Researcher: Which surface does this minibinder cover on its target, a DUF732 domain-containing protein from Nocardia?

The target sequence is EAPERPQPVPTEAVPPADTSGLSAKDKRFLDELAKQGITPSTPDIALSIGAYVCQGTAAGASDQDLMTFVNAMAGSDPSFDPSKMPVEKAGQIYITTARATYCQ

The starting binder is NNKKLSKKDKKELKKLLKRDMKRFFKLIAKARAKKEFGVGDDPDVDEIADEVFEEVYEEINKQDPEDLMEFFKEFLEKAIKKFKKRLIKKFN

In silico complex, binder last:
């Protein structure tokens, strides 16, 4: 029972039977959001928010203006539960995560 | 960045924002209809979302808001509330 000592290429093993057309970058963004406690109602909602963060960052939008938009978007998701997380925290997670992964 | 955009430039930015607002609102509306009423794929949901978007957008745009960020925030709050009322009326 020697374990399969390191899985050398897990990315090639089996892509999910996923017809949404999500890119590797899309999936990395969504996975990181999930690690931080963000589970959007659909991937499209989260990807829209991430795209806005990237566009606003590139345009030089102030952090305050960006937070106002992103908080409104995050809080509008029907899966968002304010009893588990303040909307301001969710907005910051979206901004930080998109900048680290999706805007690259 | 440049707060002194011309009137023409502000009007063009509003048109671009309206398009993005509608697309995002319809994603939220469909998700809410599915989660809260089980009817996310019903064509009446899409029709109601379109009607609500135009009504709320026109209502707020009449106020000629200077702050586009507050405009979007106010829109989402009012549109989601009106949308839910319309779904209750339609599917009750």
């Amino acid at each position: 029972e020697a374990p399969e000592r390191p899985q050398p290429v897990p990315t090639e093993a089996v892509p999910p039977a996923d017809t949404s057309g999500l890119s590797a970058k899309d999936k990395r963004f969504l996975d990181e959001l999930a690690k931080q406690g963000i589970t959007p109602s659909t991937p499209d909602i989260a990807l829209s928010i991430g795209a806005y963060v990237c566009q606003g960052t590139a345009a030089g939008a102030s952090d305050q203006d960006l937070m106002t938009f992103v908080n409104a978007m995050a809080g509008s998701d029907p899966s968002f539960d304010p009893s588990k997380m303040p909307v301001e925290k969710a907005g910051q997670i979206y901004i930080t995560t998109a900048r680290a992964t999706y805007c690259q | 960045n440049n707060k002194k955009l011309s009137k023409k430039d502000k009007k063009e930015l509003k048109k671009l924002l309206k398009r993005d607002m509608k697309r995002f609102f319809k994603l939220i509306a469909k998700a809410r209809a599915k989660k809260e009423f089980g009817v996310g794929d019903d064509p009446d949901v899409d029709e109601i979302a379109d009607e609500v978007f135009e009504e709320v957008y026109e209502e707020i745009n009449k106020q000629d808001p200077e702050d586009l960020m507050e405009f979007f925030k106010e829109f989402l709050e009012k549109a989601i509330k009106k949308f839910k009322k319309r779904l209750i009326k339609k599917f009750n």

Modeller: It covers a largely hydrophobic patch formed by two helical stretches and neighboring loops. Every structure and binding effect described here is computed, not measured.

On binder helix 1, Leu17 meets target Phe69, Phe24 meets target Ile49 and Met73, and Leu27 and Ile28 share target Ile45. Binder Ala31, Arg32 and Lys35 gather around target Pro78. On helix 3, binder Met69, Phe72, Leu76 and Ile80 follow the target helix from Asp65 to Ser76.

Researcher: What does p.Leu27His + p.Leu68Tyr + p.Lys73Val + p.Ile80Asn do?

Modeller: It ranks about the same, so the starting design remains the current lead. Binder His27 keeps target Asp44 but loses Ile45, and binder Asn80 only grazes target Ser76. Binder positions 68 and 73 stay marginal, which may explain their tolerance here.

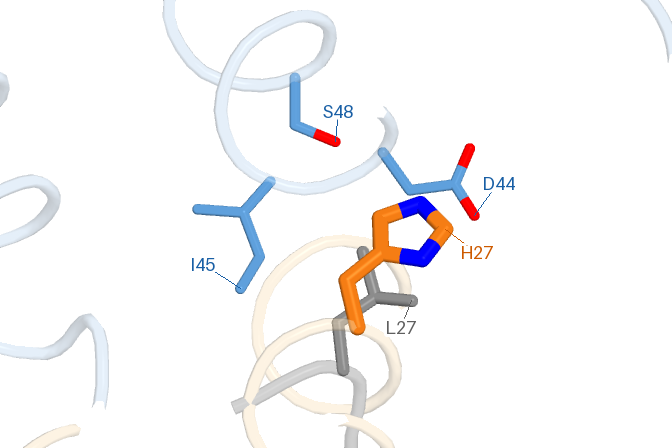
Binder p.Leu27His beside target Asp44, Ile45 and Ser48, with the old side chain gray, the new one orange and target residues blue. The close-ups each come from a single predicted structure, whose polar contacts are dashed; only those that persist from model to model count as bonds in the text.

Researcher: And p.Arg32Trp + p.Met69Ala?

Modeller: Predicted binding is far stronger, and both substitutions enter the current lead. Binder Trp32 still lies against target Pro78, though without arginine's hydrogen bond to the target Ser76 backbone. Binder Ala69 keeps target Thr68 and Phe69 but leaves Asp65. Elsewhere, binder Phe24 gains target Ile45, binder Lys35 hydrogen-bonds to the target Pro78 backbone, and binder Asp67 approaches the like-charged target Asp65.

Aromatic rings stack well on proline, and a small alanine may let the helices settle closer, but the trial cannot separate these effects.

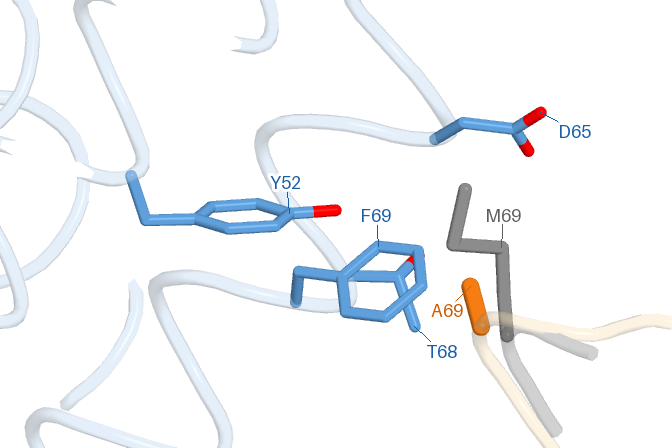
Binder p.Met69Ala with target Tyr52, Asp65, Thr68 and Phe69.

Researcher: How does p.Leu27Met + p.Phe72Val compare with that design?

Modeller: It ranks worse. Binder Met27 preserves leucine's contacts with target Asp44 and Ile45, whereas binder Val72 keeps target Phe69 and loses Met73. Valine is plausibly too short to bridge those hydrophobic side chains.

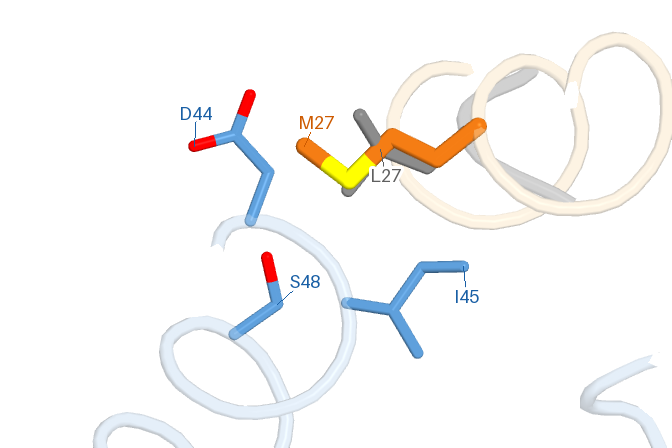
Binder p.Leu27Met near target Asp44, Ile45 and Ser48.

Researcher: What about p.Leu17Ala + p.Ala31Met + p.Ala69Val + p.Phe72Met?

Modeller: The calculation disfavors it, and the binder shifts. Binder Met31 reaches beyond target Pro78 to Ser41 and Thr42, but binder Ala17 and Val69 lose target Phe69, and binder Met72 trades target Met73 for Tyr52. Extra contact at the edge apparently fails to compensate for a disturbed center.

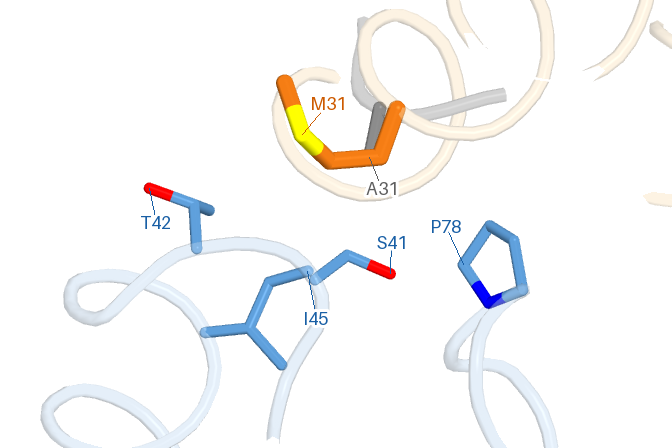
Binder p.Ala31Met among target Ser41, Thr42, Ile45 and Pro78.

Researcher: How does p.Phe24Met + p.Leu27His + p.Leu76Pro + p.Ile80Val fare?

Modeller: Predicted binding is weaker. The binder repositions, with its Met24 leaving target Ile45 and picking up Tyr52 and Phe69, while its Pro76 loses target Met73. Proline lacks the backbone hydrogen that a helix uses for bonding, so it may also distort helix 3.

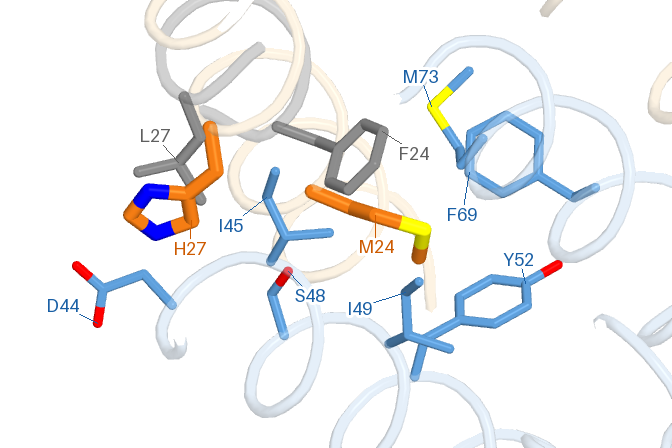
Binder p.Phe24Met + p.Leu27His facing target Asp44, Ile45, Ile49, Tyr52, Phe69 and Met73.

Researcher: And p.Asn1His + p.Lys35Trp + p.Ala69Phe + p.Glu70His?

Modeller: That ranks worse. Binder Trp35 touches target Pro78 and Ser79 but gives up lysine's backbone hydrogen bond. The binder's new Phe69 exchanges target Thr68 for Asp65, a charged neighbor ill suited to a nonpolar ring. Either change could contribute, while binder His1 and His70 make no lasting target contact.

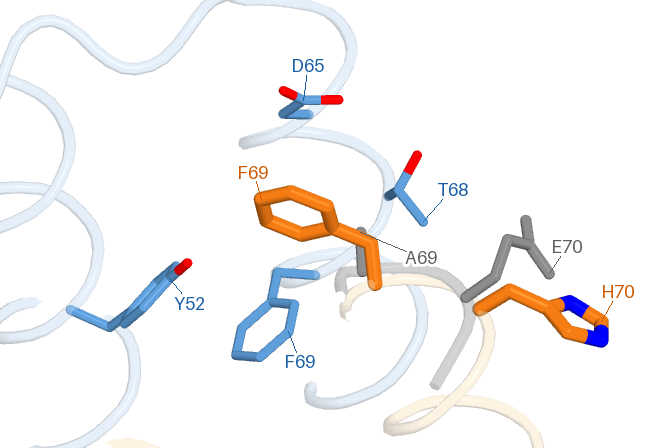
Binder p.Ala69Phe + p.Glu70His beside target Asp65, Thr68 and Phe69.

Researcher: What comes of p.Phe24Ile + p.Leu27Phe + p.Leu68Lys + p.Leu76Ala?

Modeller: It is strongly disfavored by the calculation. The binder moves, its Ile24 loses target Ile45, its shortened Ala76 loses target Met73, and its Lys35 no longer hydrogen-bonds to target Pro78. Although binder Phe27 adds target Ser48, the result suggests that shape matters here as well as hydrophobicity.

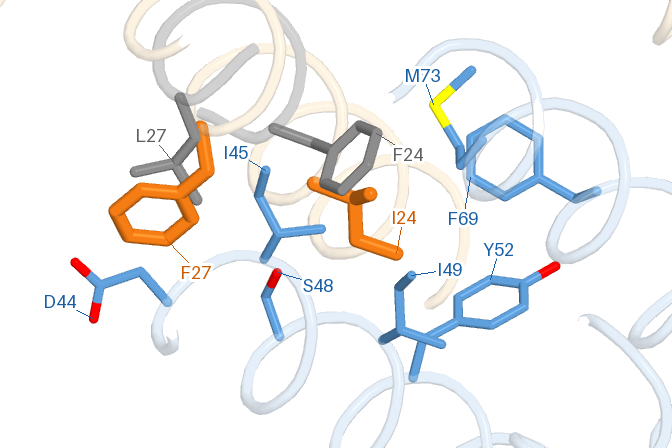
Binder p.Phe24Ile + p.Leu27Phe with target Asp44, Ile45, Ser48, Ile49 and Met73.

Researcher: What about p.Arg23Asn + p.Ile28Asn + p.Ala69Leu + p.Leu76Tyr?

Modeller: It ranks far worse, and the binder cannot be placed reliably, so its new contacts are unknown. In the current lead, binder Ile28 rests against target Ile45, Ser76 and Pro78. A polar asparagine may suit that spot poorly, and larger residues at binder positions 69 and 76 may crowd the target helix.

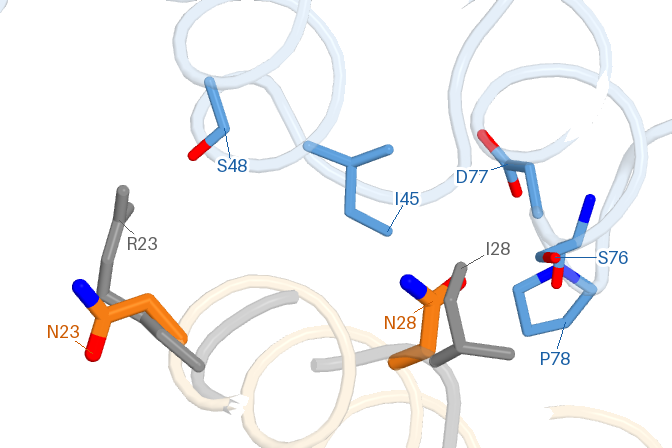
Binder p.Ile28Asn + p.Arg23Asn with target Ile45, Ser48, Ser76 and Pro78.

Researcher: And p.Lys73Gln + p.Leu76Lys?

Modeller: Predicted binding is much weaker. Binder Gln73 loosens its contact with target Ala72, and binder Lys76 swaps target Met73 for Ser76. One likely cost is putting a charge where leucine covers nonpolar surface, with no acidic partner among its contacts.

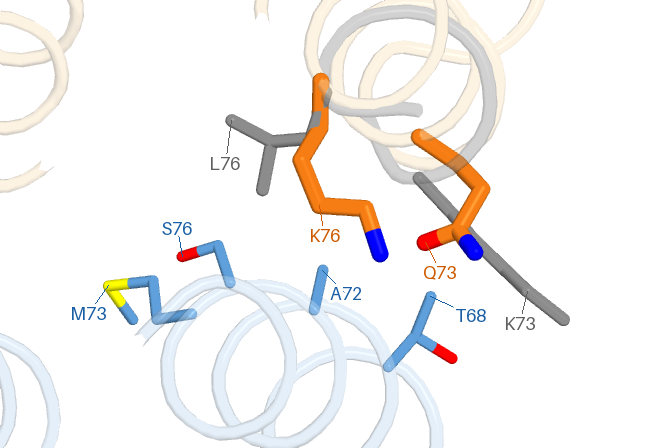
Binder p.Leu76Lys + p.Lys73Gln opposite target Thr68, Ala72, Met73 and Ser76.

Researcher: How does p.Lys35Arg + p.Leu76Gln do?

Modeller: It ranks level with the current lead and is not carried forward. Binder Gln76 leaves target Ala72 and Met73 but hydrogen-bonds to target Ser76. Binder Arg35 loses the bond to target Pro78, while binder Trp32 gains one to the target Ser76 backbone. These exchanges may balance, so a neutral polar side chain appears tolerable at binder position 76.

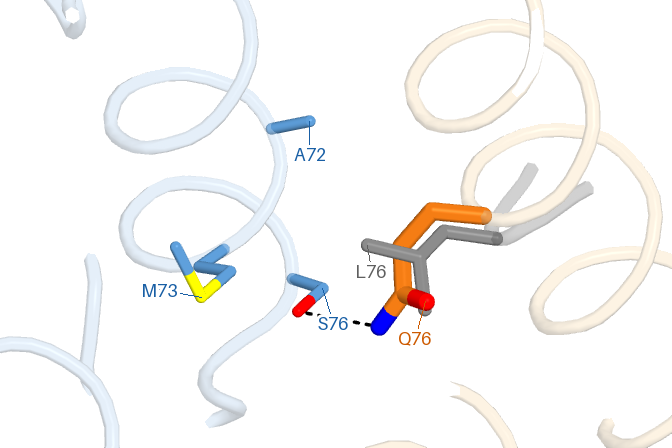
Binder p.Leu76Gln near target Ala72, Met73 and Ser76.

Researcher: What happens with p.Ile28Val + p.Lys35His + p.Ala69Ile + p.Phe72Leu?

Modeller: The calculation disfavors it. Target Pro78 loses both its contact with binder residue 28 and its hydrogen bond from binder residue 35. Binder Ile69 loses target Phe69, and binder Leu72 falls short of target Met73. Both helices seem to fit less well, though no single cause is isolated.

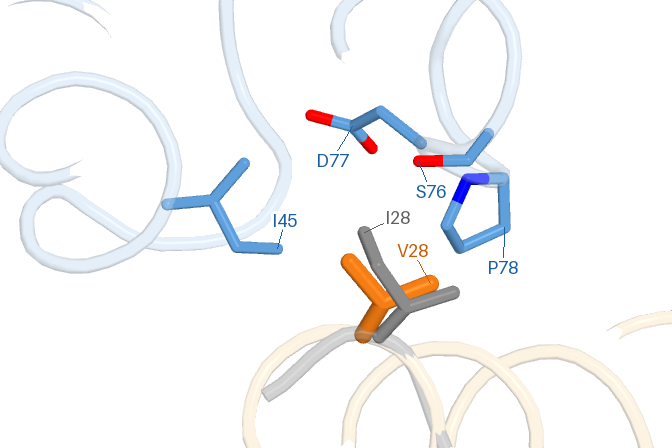
Binder p.Ile28Val among target Ile45, Ser76, Asp77 and Pro78.

Researcher: And p.Asp20Glu + p.Ile80Val?

Modeller: Predicted binding is essentially unchanged, and neither is kept. Binder Glu20 loses a faint contact with target Gln55, and the shorter binder Val80 just brushes target Ser76. Both contacts appear peripheral.

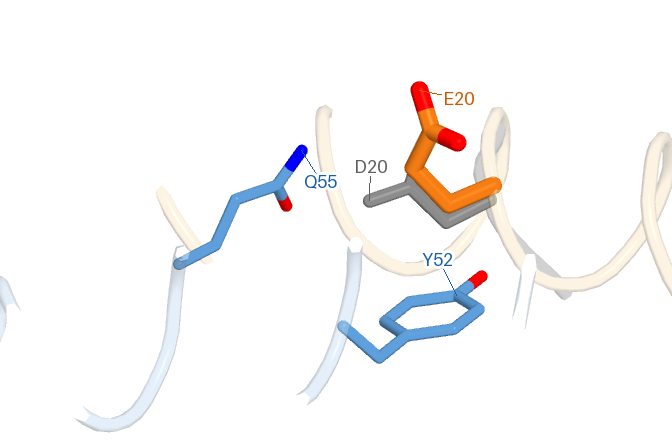
Binder p.Asp20Glu with target Tyr52 and Gln55.

Researcher: What about p.Leu27Arg + p.Leu68His?

Modeller: This pair ranks worse. Binder Arg27 stays against target Asp44 and hydrogen-bonds to target Ser48, but abandons Ile45. Binder His68, like leucine, only skims target Phe69. Losing target Ile45 is an incomplete explanation, since binder His27 also loses it in the first trial without an overall penalty.

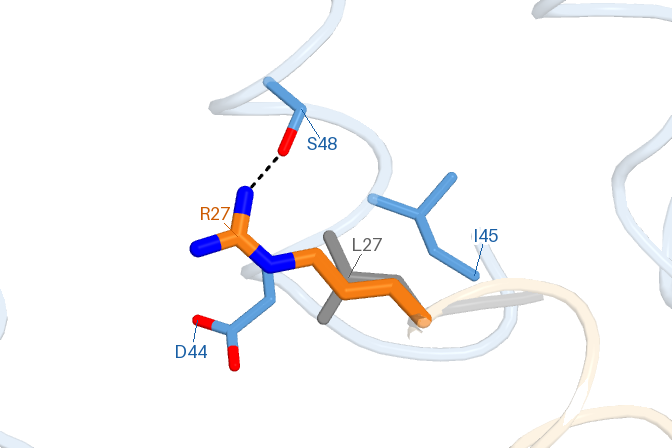
Binder p.Leu27Arg beside target Asp44, Ile45 and Ser48.

Researcher: How does p.Arg23Gln + p.Leu27His + p.Leu68Met + p.Ala69Tyr compare?

Modeller: Its predicted binding is far weaker. Binder His27 again loses target Ile45, binder Gln23 and Met68 make little or no contact, and binder Tyr69 touches target Thr68 and Phe69 as alanine does. Tyrosine's bulk may hold the helices apart, but the contacts alone do not explain so large a drop.

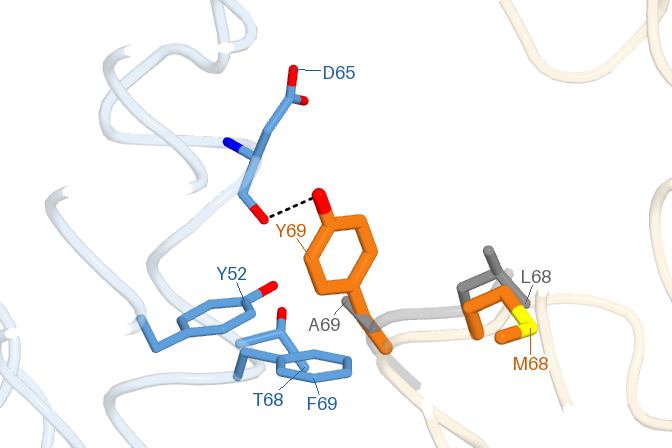
Binder p.Ala69Tyr + p.Leu68Met near target Tyr52, Asp65, Thr68 and Phe69.

Researcher: And p.Leu27Val + p.Phe72Leu + p.Lys73Met + p.Ile80Phe?

Modeller: It ranks far worse, with no dependable binding arrangement. The substitutions shrink binder side chains that cover target Ile45 and Met73 and add bulk near target Ser76. That could spoil the fit, but there are no trustworthy new contacts to check.

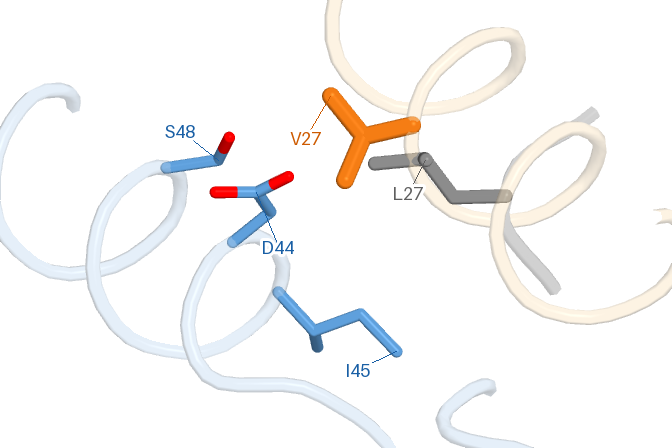
Binder p.Leu27Val with target Asp44, Ile45 and Ser48.

Researcher: What does p.Asn1Ser + p.Arg23Leu + p.Phe24Met + p.Leu27Val do?

Modeller: The calculation heavily disfavors it and leaves the binder's placement uncertain. Binder Asn1 and Arg23 have no stable target partners, so suspicion falls on replacing binder Phe24 and Leu27, which both cover target Ile45. Valine also supports a helix less well than leucine.

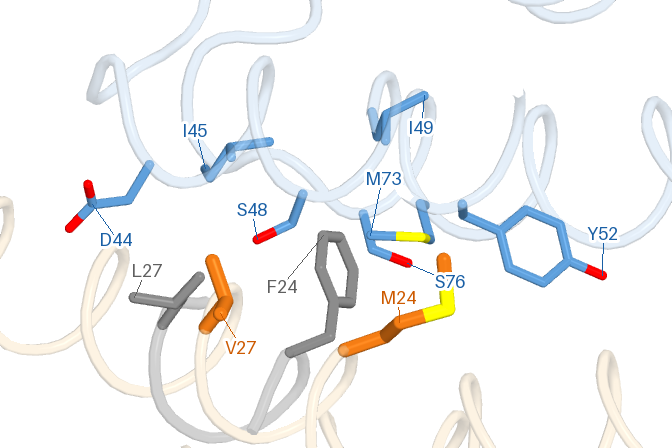
Binder p.Phe24Met + p.Leu27Val with target Asp44, Ile45, Ser48, Ile49 and Met73.

Researcher: What about p.Phe72Leu + p.Leu76Phe?

Modeller: It ranks much worse. Both binder positions lose target Met73, and binder Phe76 now meets target Phe69, which binder Ala69 no longer contacts. The swap preserves composition, suggesting that the location of the aromatic ring matters.

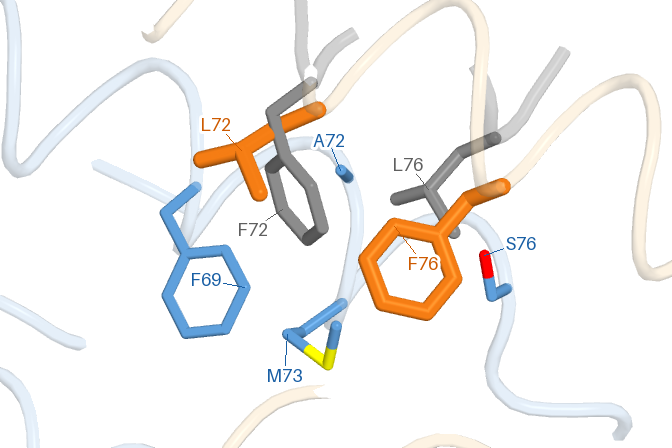
Binder p.Leu76Phe + p.Phe72Leu facing target Phe69, Ala72, Met73 and Ser76.

Researcher: And p.Glu12Lys + p.Leu76Met + p.Ile80Val + p.Phe83Leu?

Modeller: This is favored by the calculation and becomes the current lead. Binder Met76 keeps target Ala72 but loses Met73, binder Val80 only grazes target Ser76, and binder Lys12 and Leu83 make no persistent target contact. Meanwhile, binder Trp32 gains a hydrogen bond to the target Ser76 backbone, and binder Phe72 adds target Ala72.

Flexible methionine may help its neighbors settle. However, the same gains accompany p.Lys35Arg + p.Leu76Gln without improvement, so the contacts do not fully explain this result.

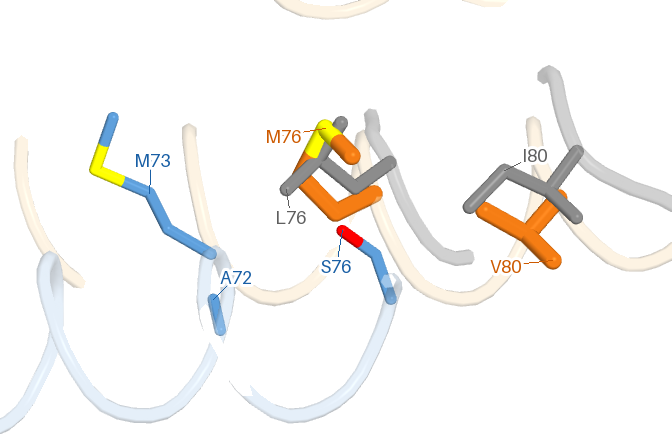
Binder p.Leu76Met + p.Ile80Val beside target Ala72, Met73 and Ser76.

Researcher: How does p.Leu16Glu + p.Leu17Met fare against that design?

Modeller: It ranks about equally, so the current lead stands. Binder position 16 remains off the interface, and binder Met17 rests on target Phe69 as leucine does. Either nonpolar side chain seems adequate there.

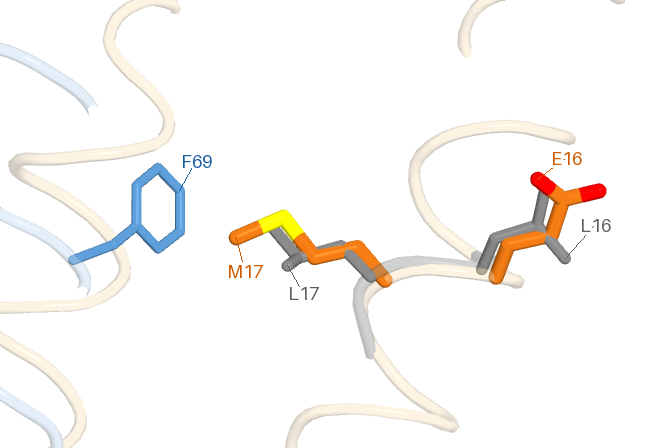
Binder p.Leu17Met + p.Leu16Glu near target Phe69.

Researcher: Which design is best overall?

Modeller: The one carrying p.Glu12Lys + p.Arg32Trp + p.Met69Ala + p.Leu76Met + p.Ile80Val + p.Phe83Leu. It ranks far better than the start, and its interface is predicted with confidence.

Its sequence is NNKKLSKKDKKKLKKLLKRDMKRFFKLIAKAWAKKEFGVGDDPDVDEIADEVFEEVYEEINKQDPEDLAEFFKEFMEKAVKKLKKRLIKKFN

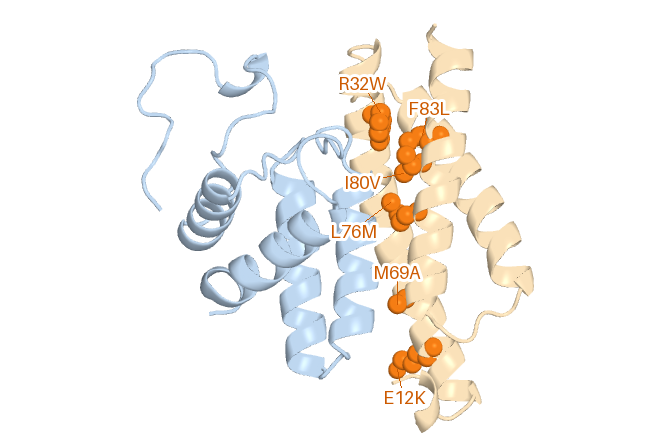
The whole final complex, with the target pale blue, the binder pale orange and side chains that differ from the start as orange spheres.

Researcher: So what does this target want from a binder?

Modeller: Every trial combines substitutions, so individual preferences are inferences. The predictions favor a hydrophobic center, with binder Phe24 over target Ile45, Ile49 and Met73, and binder Phe72 across target Phe69, Ala72 and Met73. Every variant replacing either ring ranks worse. Aliphatic binder Leu27 and Ile28 complete the cover of target Ile45, and leucine or methionine at binder position 17 meets target Phe69.

Around target Pro78, they favor binder Trp32 and Lys35, which combine packing with hydrogen bonds to the target backbone. On binder helix 3, they favor a small alanine at 69 and a flexible, uncharged residue at 76, such as methionine or leucine, with glutamine tolerated. Binder position 80 accepts valine or asparagine.

The predictions argue against bulk at binder position 69, against lysine, proline, alanine or aromatic rings at 76, and against shortening 27 or 28 to valine or trading central packing for extra contact at the rim.